Scientist: The target is the [ribosomal protein bS18]-alanine N-acetyltransferase from Bacteroidales, or possibly one domain of it: MKPAIILKQASSEALDEVMEIENTCFGADAFSRRQIAYLITCAKGIFFIAEYNGMTAGYLSFIISRRHHTGRIYSVAVAPGHRGLGLADTLMDKTIAYAKEQNLRAVFLEVRTDNTAAIRLYEKKGFITRSVKQHYYHDGAPAYKMALFLQTLP

The starting minibinder is: DEDDEDFEEASELALDWADYVVREEAGAPVYDFYGRRDRNDPNRYLFEALFRDARSGRRRVLDIEKYSAADDGDIPRYAFKLSDRDRDR

Where do they meet?

Colleague: The binder's first helix runs past the target's K145, R72, I63 and Y38, while a binder loop reaches in among the target's F26, F31, Y74 and V76. All structures and binding outcomes here are computer predictions, not measurements.

Scientist: Tell me whether the binder mutation D72S affects binding.

Colleague: It isn't predicted to. This loop aspartate forms a salt bridge with the target's R83, whereas serine rests against the target's F26. The bridge looks dispensable, and the starting sequence remains the working design.

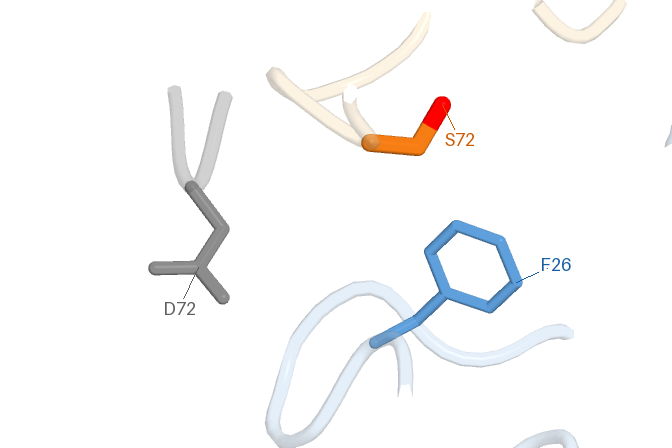
D72S near target F26, with the old binder overlaid on the new pose; old side chains are gray, new ones orange and target residues blue. Dashes in these pictures mark polar contacts in a single prediction; a bond that most other predictions lack is treated as absent in the text.

Scientist: Would D71H be a stronger or a weaker candidate?

Colleague: Neither; it is modelled as equivalent and isn't kept. The loop aspartate pairs with the target's R112 and touches Y137, but lies near the like-charged D139. Histidine instead hydrogen-bonds to the target's D29. Relieved repulsion and the new bond may offset the lost bridge.

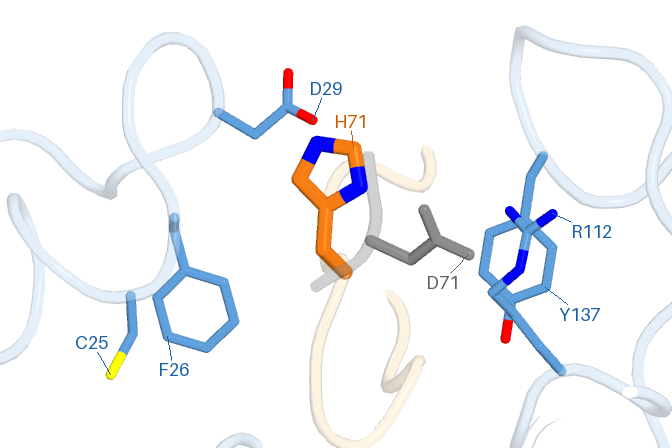
D71H with target C25, F26, D29, R112 and Y137.

Scientist: What verdict would you give L13V?

Colleague: Very unfavourable; predicted binding drops sharply, so leucine stays. From the first helix it nestles against the target's I63, and with valine the binder has no reliable placement. Valine is shorter and less suited to helices, and either could matter.

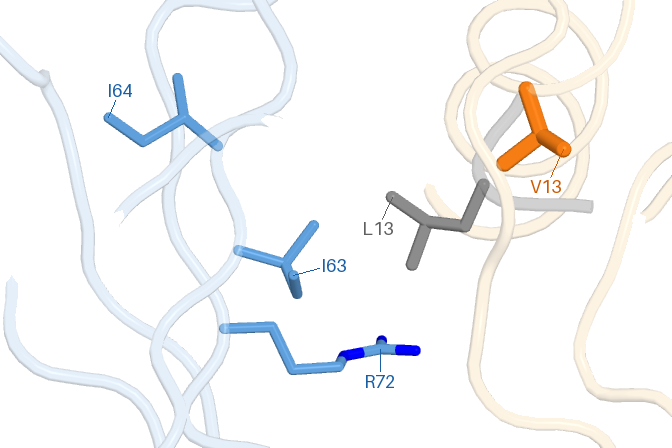
L13V with target I63, I64 and R72.

Scientist: Is W17R likely to be harmful?

Colleague: Yes, severely, in the prediction, and it is set aside. Tryptophan, one helical turn beyond L13, lies against the target's Q35 and Y38. The arginine variant yields no trustworthy complex. Presumably a flexible, charged chain near the target's R34 cannot replace that broad ring.

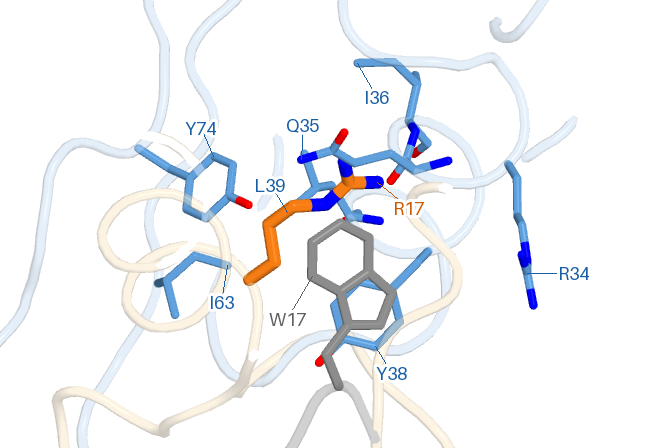
W17R overlaid on the earlier pose, with target R34, Q35, I36, Y38, L39, I63 and Y74.

Scientist: Is W17T/Y67F expected to keep, gain or lose binding?

Colleague: To lose a great deal, so neither mutation is kept. Again no dependable pose emerges. Threonine offers far less surface than tryptophan, while the binder's Y67, on a strand, only grazes the target's D29 and F31 to begin with. I suspect position 17, though the pair doesn't isolate it.

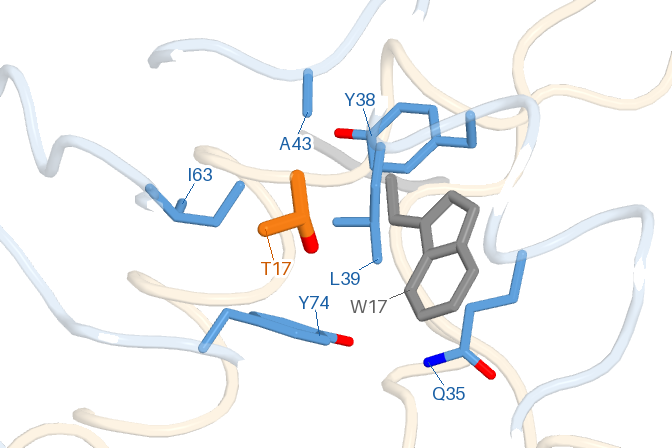
W17T overlaid on the earlier pose, with target Q35, Y38, L39, A43, I63 and Y74.

Scientist: Gain, loss or no change from D19E?

Colleague: No predicted change, and the working design stands. Neither acid at this helix position makes lasting contact with the target, so the extra length probably has nothing to act on.

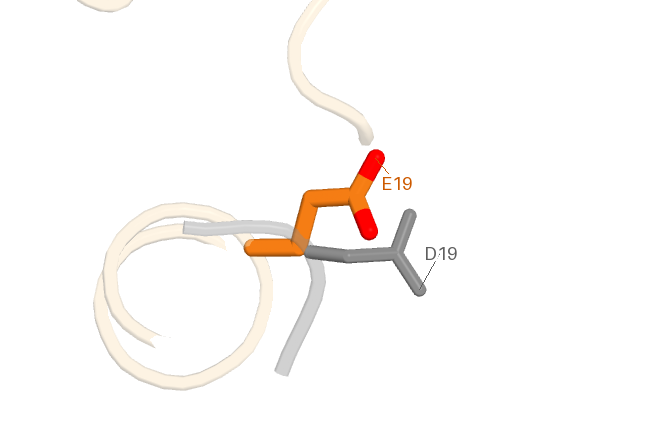
D19E, with no target residue close enough to draw.

Scientist: Tell me whether D84F affects binding.

Colleague: It doesn't appear to in the prediction, and it isn't adopted. Phenylalanine gives up this strand position's salt bridge to the target's R34 and finds no stable partner. The binder's E24 and W17 pick up contacts with R34, which may compensate.

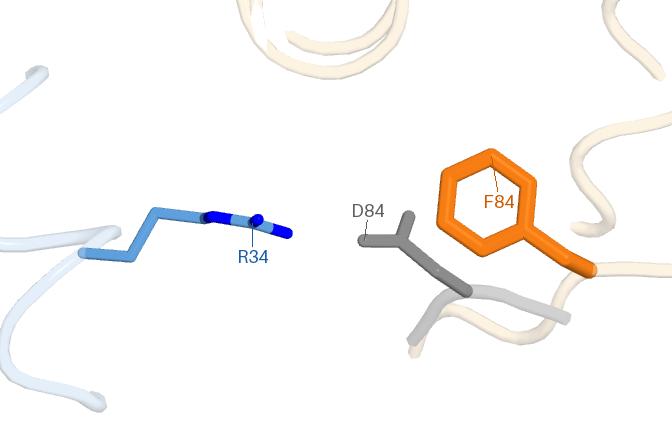
D84F with target R34.

Scientist: Would E5T/A69S be stronger or weaker?

Colleague: Weaker, as modelled, so we leave it. Helix position 5 has no persistent contact either way. Loop residue 69 goes from brushing the target's Y136, Y137 and H138 to hydrogen-bonding with its D29. Further along, binder residues 76, 78 and 79 lose contacts. A disturbed loop could be responsible, but the two mutations can't be separated.

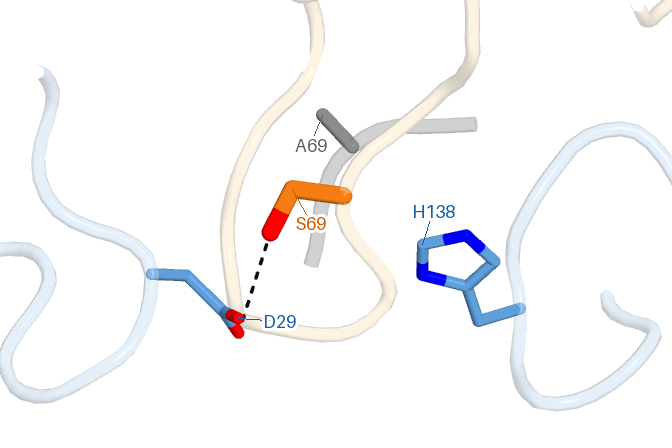
A69S with target D29 and H138.

Scientist: What is your verdict on Y78R?

Colleague: Favourable; predicted binding goes up, and this becomes the working design. The loop tyrosine lies against the target's R72 and Y74, with a backbone hydrogen bond to Y74. In a shifted pose, arginine forms a salt bridge with the target's E22 and lies along F26 and F31, taking over E22 and F26 from the binder's R77. An acid flanked by aromatic rings suits arginine's charged tip and long stem. The binder's E5 and D6 also gain bridges to the target's R105 and R72, so the benefit may extend beyond the loop.

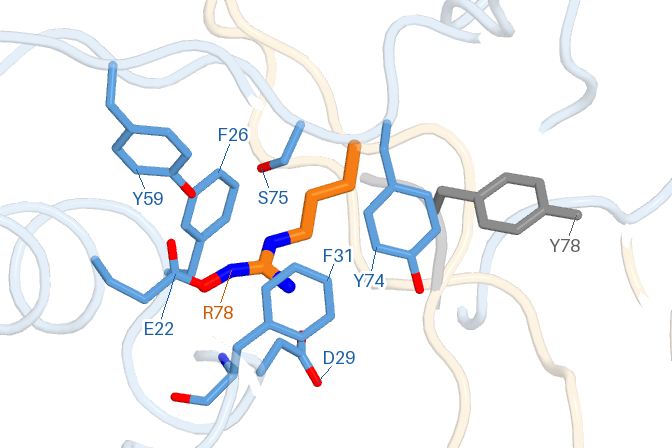
Y78R with the old binder overlaid on the new pose, showing target E22, F26, D29, F31, Y59, Y74 and S75.

Scientist: Is E2D/W17F likely to hurt?

Colleague: Yes, it is predicted to, and Y78R alone carries on. At the helix's start, glutamate hydrogen-bonds to the target's S131 and pairs with K145; the shorter aspartate only skims R130 and K145. Phenylalanine keeps tryptophan's contacts with the target's Q35 and Y38 but loses R34, and the pose moves. Both side chains lose reach, so either could be responsible.

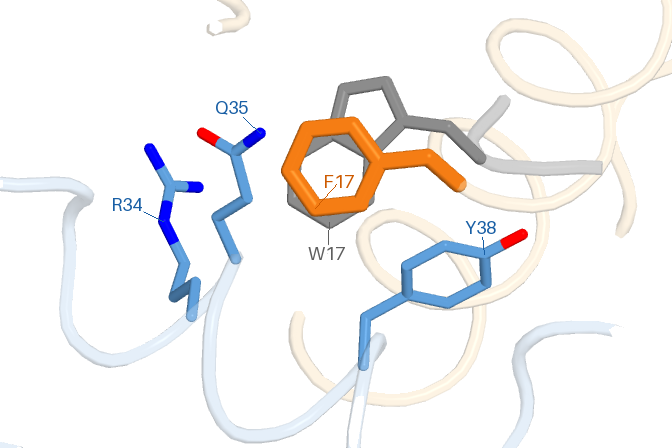
W17F with target R34, Q35 and Y38.

Scientist: Should K66E/F80M keep, gain or lose binding?

Colleague: It is expected to lose some, and isn't retained. Strand residue 66 goes from slight contact with the target's Y136 to nothing steady. The loop's F80 sits against the target's R72 and Y74 and bonds to Y74 through its backbone, whereas methionine makes only glancing contacts. The pose shifts, and the binder's R77 takes the target's E22 back from R78. The missing ring may matter, though the charge reversal could too.

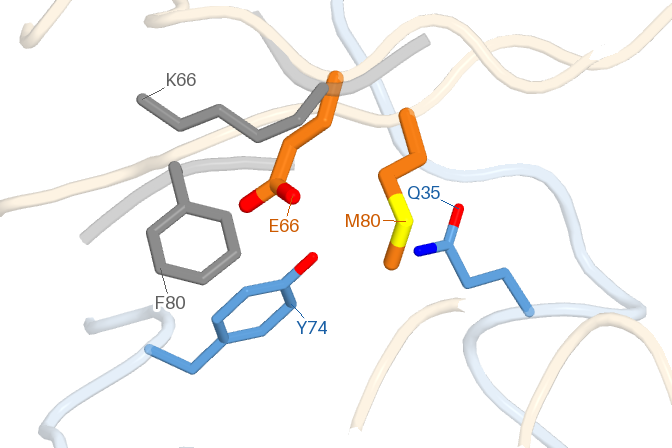
K66E/F80M with the old binder overlaid on the new pose, showing target Q35 and Y74.

Scientist: Gain, loss or no change from N43H/A69P?

Colleague: A predicted gain, and both join Y78R in the working design. Both sit in binder loops. Histidine preserves asparagine's contacts with the target's Y136 and Q134 backbone, and adds one with K133. Alanine hardly reaches the target's Y137, while proline settles against both Y136 and Y137. Proline fits well against aromatic rings and may stiffen the loop, but neither mutation can take sole credit.

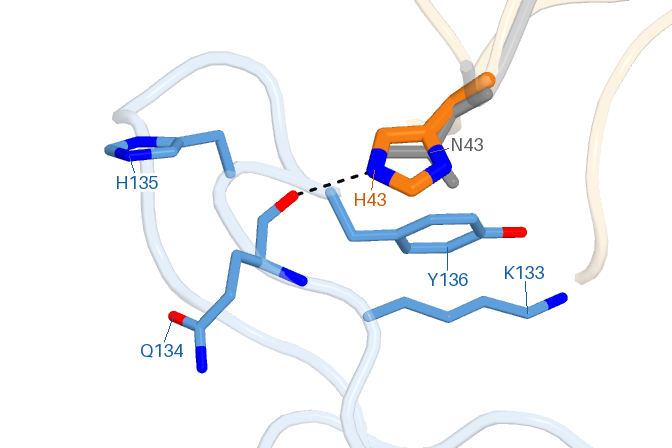
N43H with target K133, Q134, H135 and Y136.

Scientist: Tell me whether D74S affects binding.

Colleague: It seems to: modelled binding weakens, so aspartate stays. Its backbone hydrogen-bonds to the target's N115, while serine only brushes N115 and R83. The binder's P69 also loses both tyrosine contacts. Since the lost bond comes from the backbone, aspartate may act by shaping the loop.

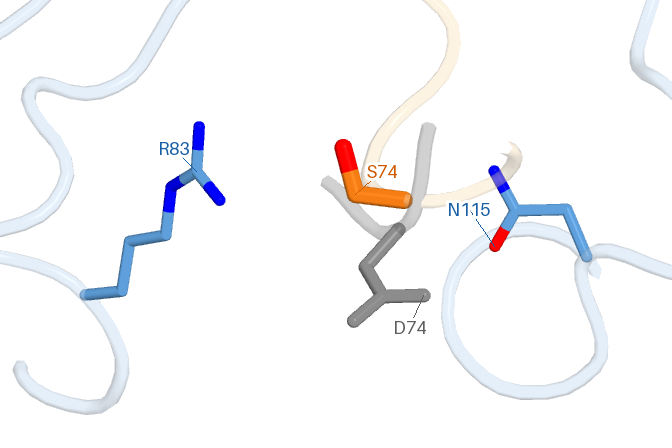
D74S with target R83 and N115.

Scientist: Would L13R/P76G be stronger or weaker?

Colleague: Weaker, by prediction, and it isn't kept. Leucine now touches the target's I63 and Y74; arginine retains only I63. The loop proline fits against the target's C25, A77 and R83, and glycine exchanges that for a backbone hydrogen bond with E110. Lost nonpolar contact and a floppier loop are both plausible causes.

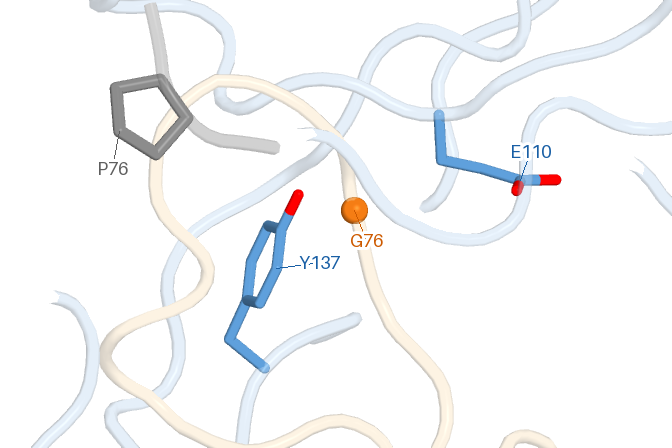
P76G with the old binder overlaid on the new pose, showing target E110 and Y137.

Scientist: And your verdict on E12A?

Colleague: Very unfavourable; computed binding falls steeply. This helix glutamate hydrogen-bonds to the target's S65 and the backbone of R66. Alanine can make neither bond and holds no lasting contact. The binder's E5, E8 and P69 lose contacts too, suggesting that E12 anchors the helix.

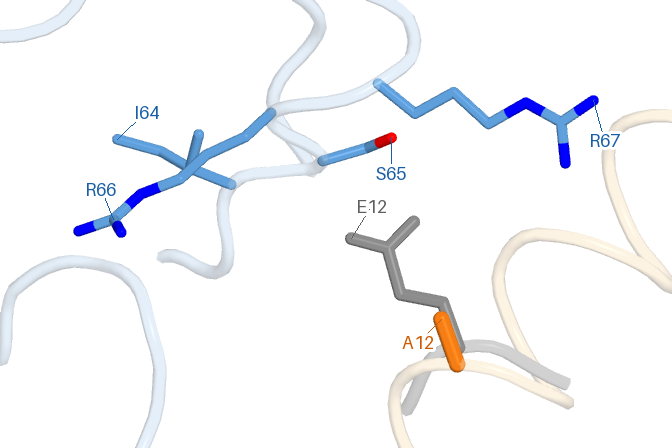
E12A with target I64, S65, R66 and R67.

Scientist: Which design comes out best overall?

Colleague: N43H/A69P/Y78R, with a confidently modelled interface and far better predicted binding than the start: DEDDEDFEEASELALDWADYVVREEAGAPVYDFYGRRDRNDPHRYLFEALFRDARSGRRRVLDIEKYSPADDGDIPRRAFKLSDRDRDR

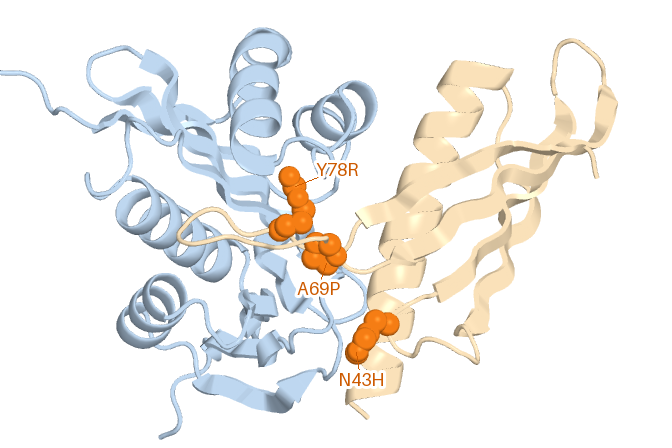
The final complex, with the target pale blue, the binder pale orange and side chains differing from the start as orange spheres.

Scientist: So what does this target want from a binder?

Colleague: On the first helix, the predictions favour glutamate at 12 for the target's S65 and R66, leucine at 13 for its I63, and tryptophan at 17 for its Q35 and Y38. In the loop, they favour arginine at 78 for the target's E22, F26 and F31, and aspartate at 74 beside its N115. H43 and P69 are favoured together, against the target's K133, Y136 and Y137. Keeping E2, P76 and F80 looks prudent, though that evidence comes only from paired mutations.

Binder positions 19, 71, 72 and 84 tolerate the substitutions tried in the starting design, even where a salt bridge is lost. The predictions argue most strongly against shortening E12 or L13, or replacing W17 with a non-aromatic residue.